# A nanobody against a gene transfer agent family protein

A lone glutamate stood out among the mostly hydrophobic helical residues of this site on a gene transfer agent family protein from Alphaproteobacteria. All structures and binding effects described here were computed, and none was measured in a laboratory.

Target sequence: MQPEAPSHRQFFGDRERAFSLPPELIVELERITGAGIGGLCRRLFSGDFHHREIIETIRLGLIGGGENPEPAAALIAAYAANRPLAETYPLAVAILETAWFGQSQEQANG

Starting nanobody: QVQLQESGGGLVQPGGSLRLSCAASGTIISETIMGWYRQAPGKERELVASILRSGRTWYAESVEGRFTISRDNVKNTLYLQMNSLKPEDTAMYYCRDIMRNSWGQGTQVTVSS

In silico complex, binder last:
């Protein structure tokens, strides 16, 4: 039995979606942003972020949650790229929080 | 119009303890990311601890195991329990609503023998 990667579930765009960052996607996030995952989490948990870090966290989270890459990019264009940071930043934090701490009991019971 | 009011700072000997409070209005602290920051003279302001909407907490390495961030959602008040204080903890401490980028006025903590 292989352990499941932790995931965050949240309404995004037109329905509830899963977001997950398994190790391969963490490495990809590090490559794209140029930041180590530990520093990225510290900065995003403290409100110190670049816009690209938010967007790529959400995009890679969608892919880890089961979306193919091209549909994930389309979802970003439709529902994240031009939205207020007050909407997108908390989602990016929730994705990183889940990768760091594991899935919360509230999400698991939902 | 977020308003954050820190209190509880003061003078304390090394090894002592202090508890900082941050009373909040104009925001609901359980629905945002709250943090404590500090700034020593001649240094940049740095994160000490944060508490996420989930209640999970994050700490700077320099304070891990000694400081505890917590909140009382009924009183809408953020806390920082500081134990085993060291002279290097001397700084002005600030409460922040991280998502709204709102700061309190700060409270001074001085650790000196």
């Amino acid at each position: 039995m292989q352990p499941e990667a932790p995931s965050h579930r949240q309404f995004f765009g037109d329905r509830e979606r899963a977001f997950s960052l398994p190790p391969e996607l963490i490495v990809e996030l590090e490559r794209i942003t140029g930041a180590g995952i530990g520093g990225l989490c510290r900065r995003l948990f403290s409100g110190d972020f670049h816009h690209r870090e938010i967007i790529e966290t959400i995009r890679l989270g969608l892919i880890g949650g089961g979306e193919n890459p091209e549909p994930a990019a389309a979802l970003i264009a439709a529902y994240a790229a031009n939205r207020p940071l007050a909407e997108t930043y908390p989602l990016a934090v929730a994705i990183l929080e889940t990768a760091w701490f594991g899935q919360s009991q509230e999400q698991a019971n939902g | 119009q977020v308003q954050l009011q820190e209190s509880g700072g003061g003078l304390v000997q090394p090894g002592g303890s202090l508890r900082l409070s941050c009373a909040a209005s104009g925001t609901i602290i359980s629905e945002t990311i709250m943090g404590w920051y500090r700034q020593a003279p001649g240094k940049e302001r740095e994160l000490v601890a944060s508490i996420l909407r989930s209640g999970r907490t994050w700490y700077a390495e320099s304070v891990e195991g000694r400081f505890t961030i917590s909140r009382d959602n009924v009183k809408n008040t953020l806390y920082l329990q500081m134990n085993s204080l060291k002279p290097e903890d001397t700084a002005m401490y600030y409460c922040r609503d991280i998502m709204r980028n709102s700061w309190g006025q700060g409270t001074q903590v001085t650790v000196s023998s």

Each mutant was made from the best binder so far, the incumbent, and compared with it. Swapped residues always belong to the binder, and numbering runs sequentially along each chain rather than by an antibody scheme.

## The CDR2 face

The first mutant changed tryptophan 58 to phenylalanine, in CDR2. The starting design had no reliable pose, so the tryptophan's contacts were unknown. The swap seemed to help predicted binding and was kept. Phe58 lay against target Arg42, Phe45 and Trp100, suggesting that the smaller ring fitted this patch more easily.

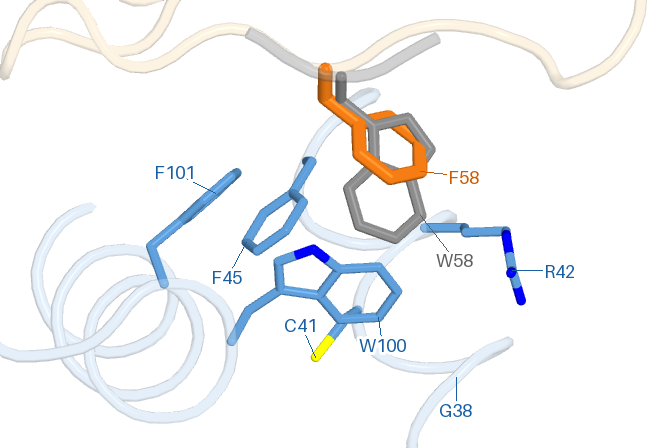
Tryptophan 58 (gray, old) to phenylalanine (orange, new), with target residues including Arg42, Phe45 and Trp100 in blue. Throughout, dashed lines are the polar contacts of just the one model drawn; the description keeps to bonds found in a majority of the models.

Next came leucine 52 to phenylalanine, where the leucine had touched target Phe45, Val93 and Glu97. The mutant was predicted to hold the target more loosely than the incumbent did. It had no dependable pose, perhaps because the ring was hard to accommodate in these surroundings.

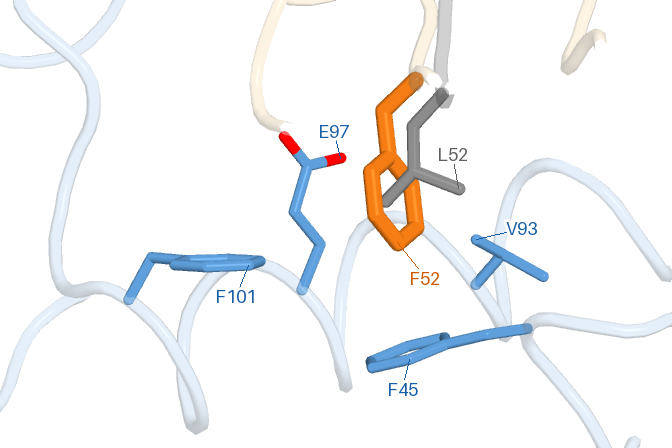
Leucine 52 to phenylalanine, near target Phe45, Val93, Glu97 and Phe101.

## CDR3 and its CDR2 neighbours

A double mutant combined serine 50 to isoleucine in CDR2 with arginine 96 to leucine in CDR3. The old residues had hydrogen-bonded to the backbone of target Phe45 and Ser46, respectively. With both swaps applied, predicted binding was greatly reduced. No clear pose emerged. Neither new side chain could form a hydrogen bond, a plausible cause, though the blame could not be divided.

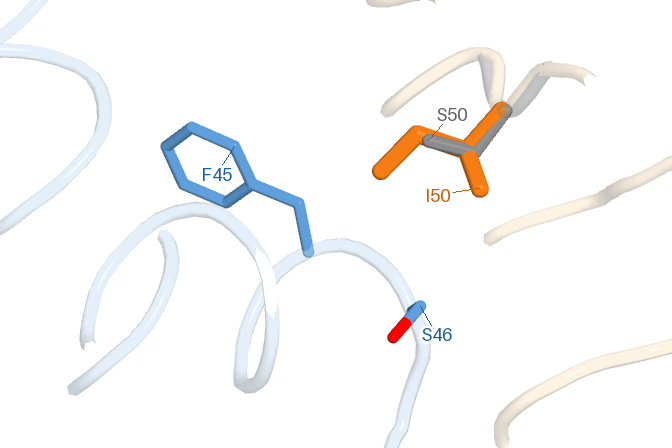
Serine 50 to isoleucine, laid onto the earlier pose beside target Phe45 and Ser46.

Arginine 100 to histidine altered a CDR3 residue with no lasting target contact. This mutant performed better than the incumbent in the predictions and replaced it. The histidine made no steady contact either, so the contacts did not explain the gain.

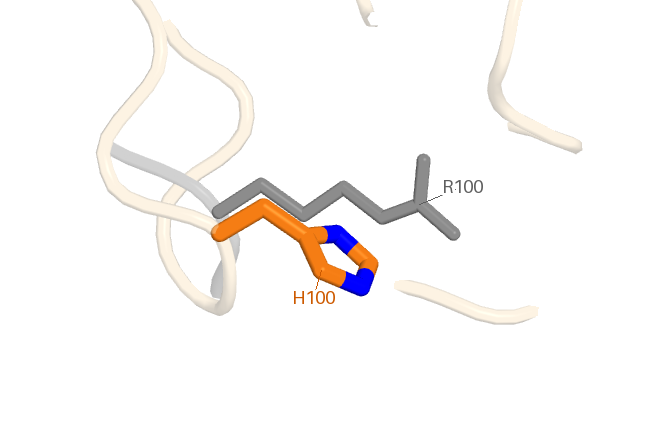
Arginine 100 to histidine, with no target residue near enough to draw.

Isoleucine 98 to valine shortened a CDR3 side chain that had rested on target Ser46 and Tyr89. The swap seemed to hurt modelled binding. Valine kept only the tyrosine contact, probably lacking the reach to span both residues.

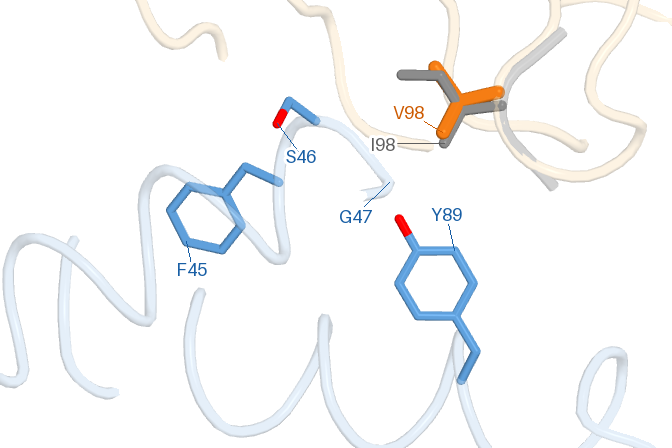
Isoleucine 98 to valine, near target Ser46 and Tyr89.

In CDR2, a mutant changed arginine 56 to glutamine. The arginine had lain along target Glu97, Phe101 and Ser104, forming a salt bridge with the glutamate and a hydrogen bond to the backbone of target Gly102. Afterwards, the predicted grip was far looser than the incumbent's. The pose became uncertain, likely because the shorter, neutral glutamine could not replace the charge pairing.

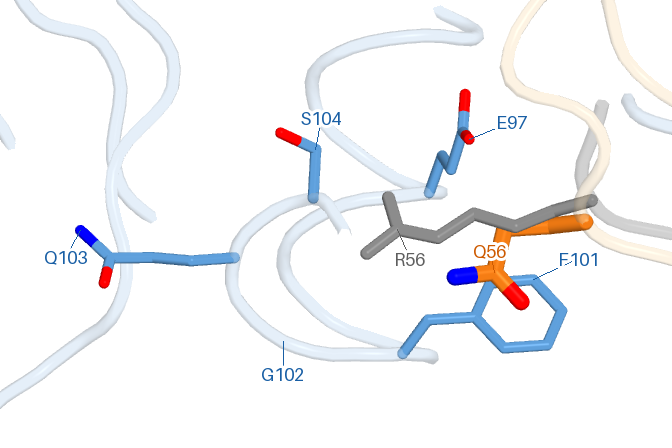
Arginine 56 to glutamine, near target Glu97, Phe101, Gly102 and Ser104.

Phenylalanine 58 to alanine replaced the ring lying against target Arg42, Phe45 and Trp100. With alanine there, computed binding was sharply reduced. The model found no convincing placement, and a methyl group was presumably too small to cover the patch.

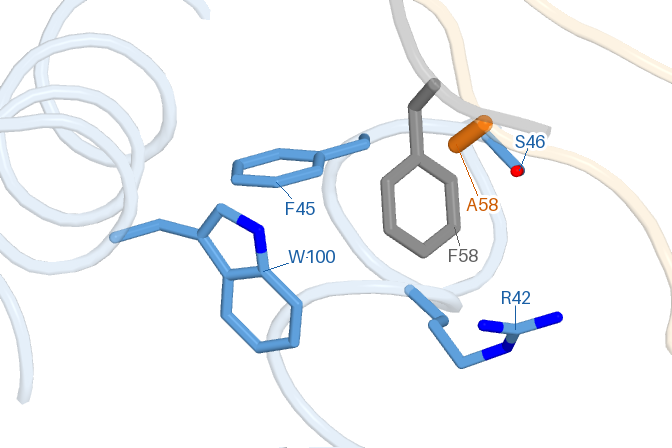
Phenylalanine 58 to alanine, near target Arg42, Phe45 and Trp100.

Back in CDR3, methionine 99 to threonine changed a residue touching target Tyr89 and Pro90. The mutant performed far better in the predictions and became the incumbent. Thr99 sat against target Ala86 and Pro90, where a compact side chain may have suited the helix surface better than a long, flexible one.

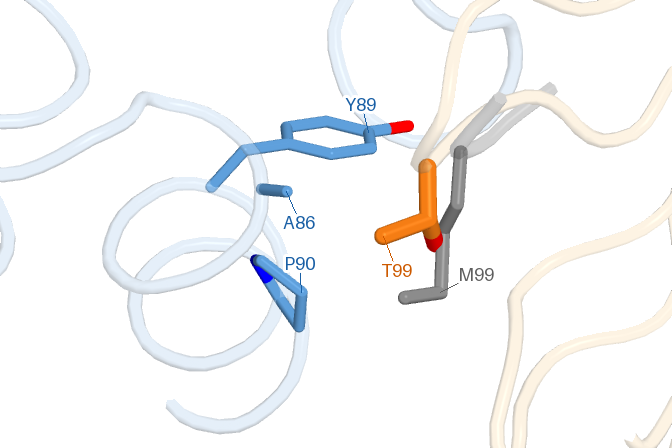
Methionine 99 to threonine, near target Ala86, Tyr89 and Pro90.

## The polar side chains of CDR2

Arginine 56 to serine revisited the residue that paired with target Glu97 and reached the target loop from Phe101 to Ser104. The swap seemed to hurt predicted binding badly. Serine still hydrogen-bonded to the glutamate, but that apparently could not make up for the lost salt bridge and loop contacts.

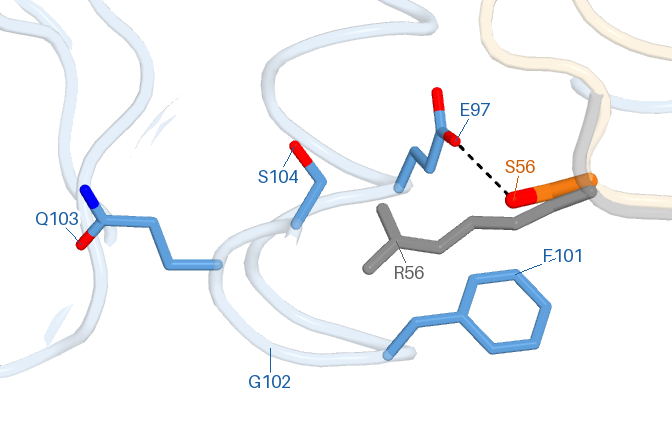
Arginine 56 to serine, beside target Glu97 and Phe101 through Ser104.

Serine 54 to tyrosine was paired with threonine 99 to histidine. The serine had hydrogen-bonded to target Glu97, while the threonine had touched target Ala86 and Pro90. This binder was expected to hold on far more loosely than the incumbent. It had no trustworthy pose. Both swaps added bulk, and either could have crowded the interface.

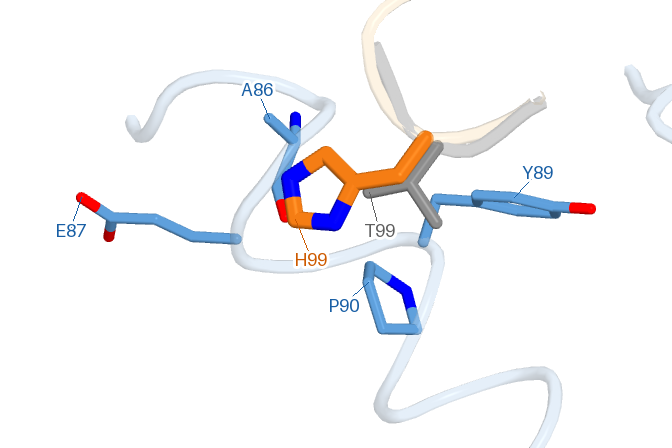
Threonine 99 to histidine, laid onto the earlier pose near target Ala86, Tyr89 and Pro90.

Serine 50 to alanine changed the residue hydrogen-bonded to the backbone of target Phe45. With this swap applied, modelled binding fell steeply. No settled pose remained. Since alanine is serine without its hydroxyl, that hydrogen bond probably helped to position the binder.

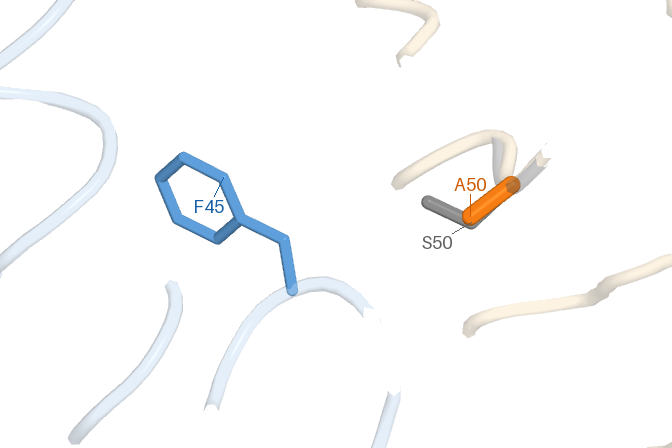
Serine 50 to alanine, laid onto the earlier pose beside target Phe45.

## The surface around target Phe45 and Glu97

Another mutant combined serine 50 to threonine with leucine 52 to phenylalanine. The serine had bonded to the backbone of target Phe45, and the leucine had touched target Phe45, Val93 and Glu97. The pair performed better than the incumbent in the predictions, and both swaps were carried forward.

Thr50 preserved the hydrogen bond, while Phe52 kept the leucine's partners and added target Phe101. Elsewhere, binder Ile33 gained target Pro90, binder Phe58 picked up target Trp100 again, and binder Ile98 lost target Ser46. Phenylalanine had been unfavorable at position 52 earlier, so its value apparently depended on Thr50 or on the intervening CDR3 swaps.

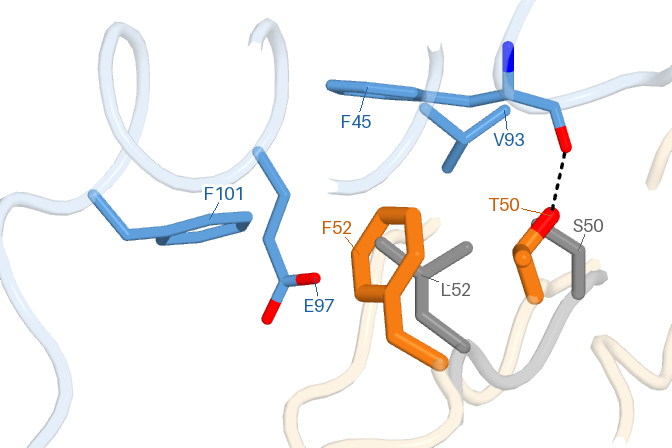
Leucine 52 to phenylalanine and serine 50 to threonine, near target Phe45, Val93, Glu97 and Phe101.

Phenylalanine 58 to leucine came together with threonine 99 to phenylalanine. The old ring had covered target Arg42, Phe45, Trp100 and Phe101, and the threonine had met target Ala86 and Pro90. The combination seemed to do great harm to computed binding.

Leu58 lost target Arg42, and Phe99 lay on target Tyr89, Pro90 and Val93. Binder Ile33 came away from target Tyr89 and Pro90, and binder Tyr37 lost its hydrogen bond to the backbone of target Ser46, although binder Ile98 regained that serine. The new ring may have displaced Ile33, but neither swap was tested alone.

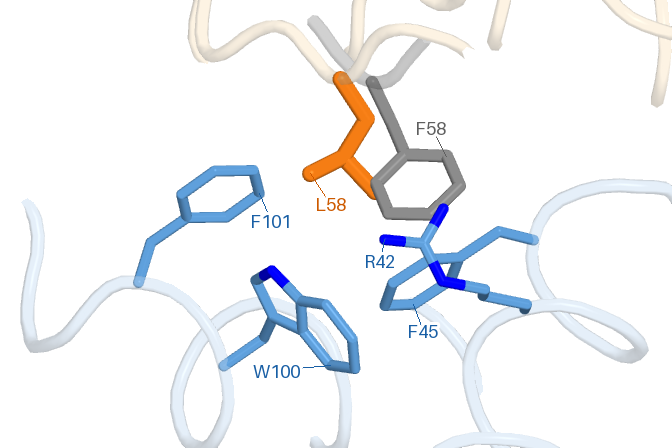
Phenylalanine 58 to leucine, near target Arg42, Phe45, Trp100 and Phe101.

Phenylalanine 52 to serine exchanged the side chain set among target Phe45, Val93, Glu97 and Phe101. The mutant's predicted hold was much looser than the incumbent's. It could not be placed reliably, presumably because a small polar residue left this mostly hydrophobic surface uncovered.

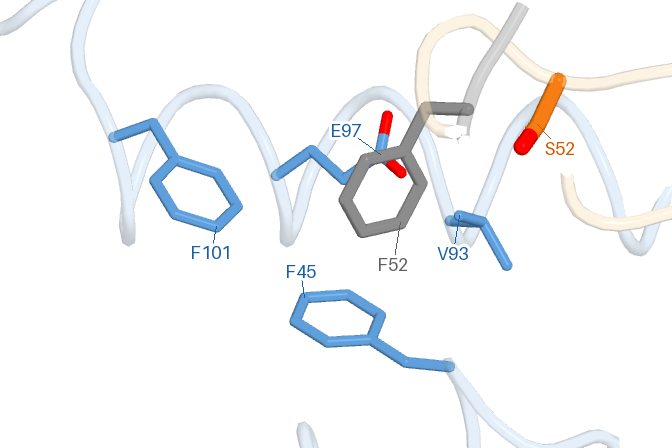
Phenylalanine 52 to serine, near target Phe45, Val93, Glu97 and Phe101.

Serine 54 to leucine changed a hydrogen-bond partner of target Glu97. With leucine in place, expected binding was heavily reduced. The new side chain only grazed target Glu106. As with the earlier tyrosine, a bulky residue probably could not reproduce serine's close hydrogen bond.

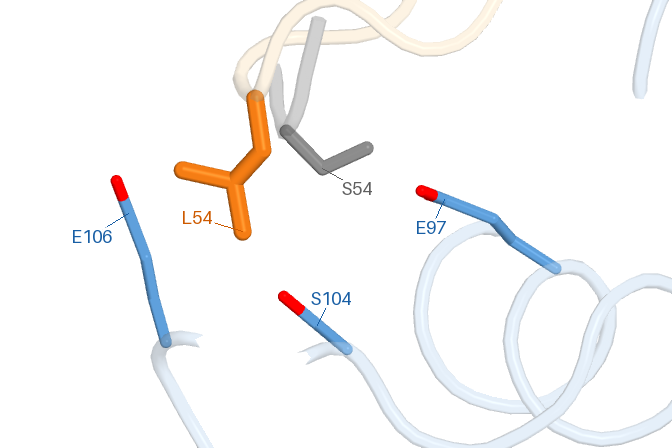
Serine 54 to leucine, near target Glu97, Ser104 and Glu106.

Phenylalanine 52 to leucine put the starting residue in place of the ring touching target Phe45, Val93, Glu97 and Phe101. The mutant performed worse than the incumbent in the predictions. Leucine missed target Phe101, binder Ile33 lost target Pro90, and binder Ile98 recovered target Ser46. Because Thr50 stayed, this comparison indicated that the ring itself contributed in this background.

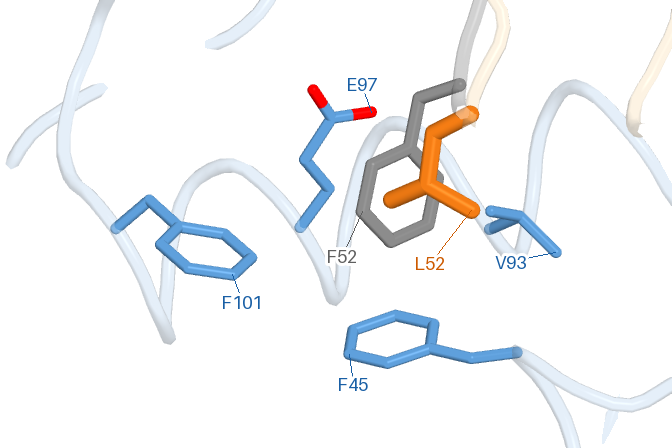
Phenylalanine 52 to leucine, near target Phe45, Val93, Glu97 and Phe101.

## The whole interface

The best design overall carried tryptophan 58 to phenylalanine, arginine 100 to histidine, methionine 99 to threonine, serine 50 to threonine and leucine 52 to phenylalanine. Its interface was modelled with confidence, and its predicted binding was far better than the starting design's.

Final nanobody: QVQLQESGGGLVQPGGSLRLSCAASGTIISETIMGWYRQAPGKERELVATIFRSGRTFYAESVEGRFTISRDNVKNTLYLQMNSLKPEDTAMYYCRDITHNSWGQGTQVTVSS

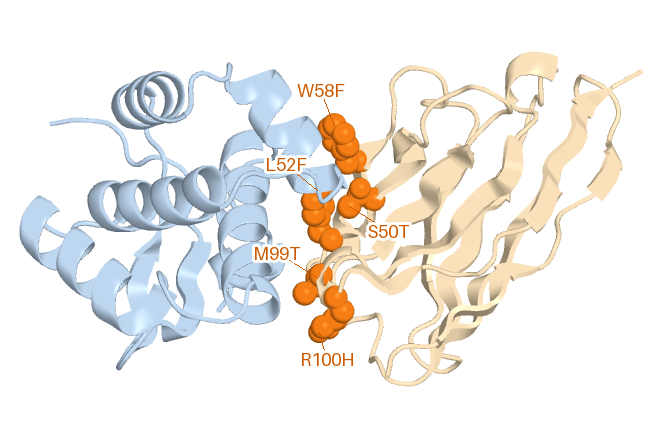
The final complex, with the target pale blue, the binder pale orange and side chains that differ from the start as orange spheres.

The predictions favored an interface led by CDR2, with phenylalanines at binder positions 52 and 58 against target Phe45 and Phe101. The ring at 52 paid off only alongside Thr50 and the retained CDR3 swaps. Polar contacts mattered too: a small hydroxyl side chain at binder position 50 met the backbone of target Phe45, while binder Ser54 and the long, positive Arg56 engaged target Glu97.

Beyond CDR2, the predictions preferred isoleucine at binder position 98 against target Tyr89, compact threonine at 99 against target Ala86 and Pro90, and, for no evident reason, histidine at 100. The favored model also kept binder Ile33 on the target helix, with binder Tyr37 and Arg96 bonded to the backbone of target Ser46.

The computed outcomes argued against losing the hydroxyl at binder position 50 or the charge at 56, shrinking 52, 58 or 98, and using tryptophan at 58. Bulk at 54 was also disfavored, as were rings at 99, though those rings were tested only in double mutants.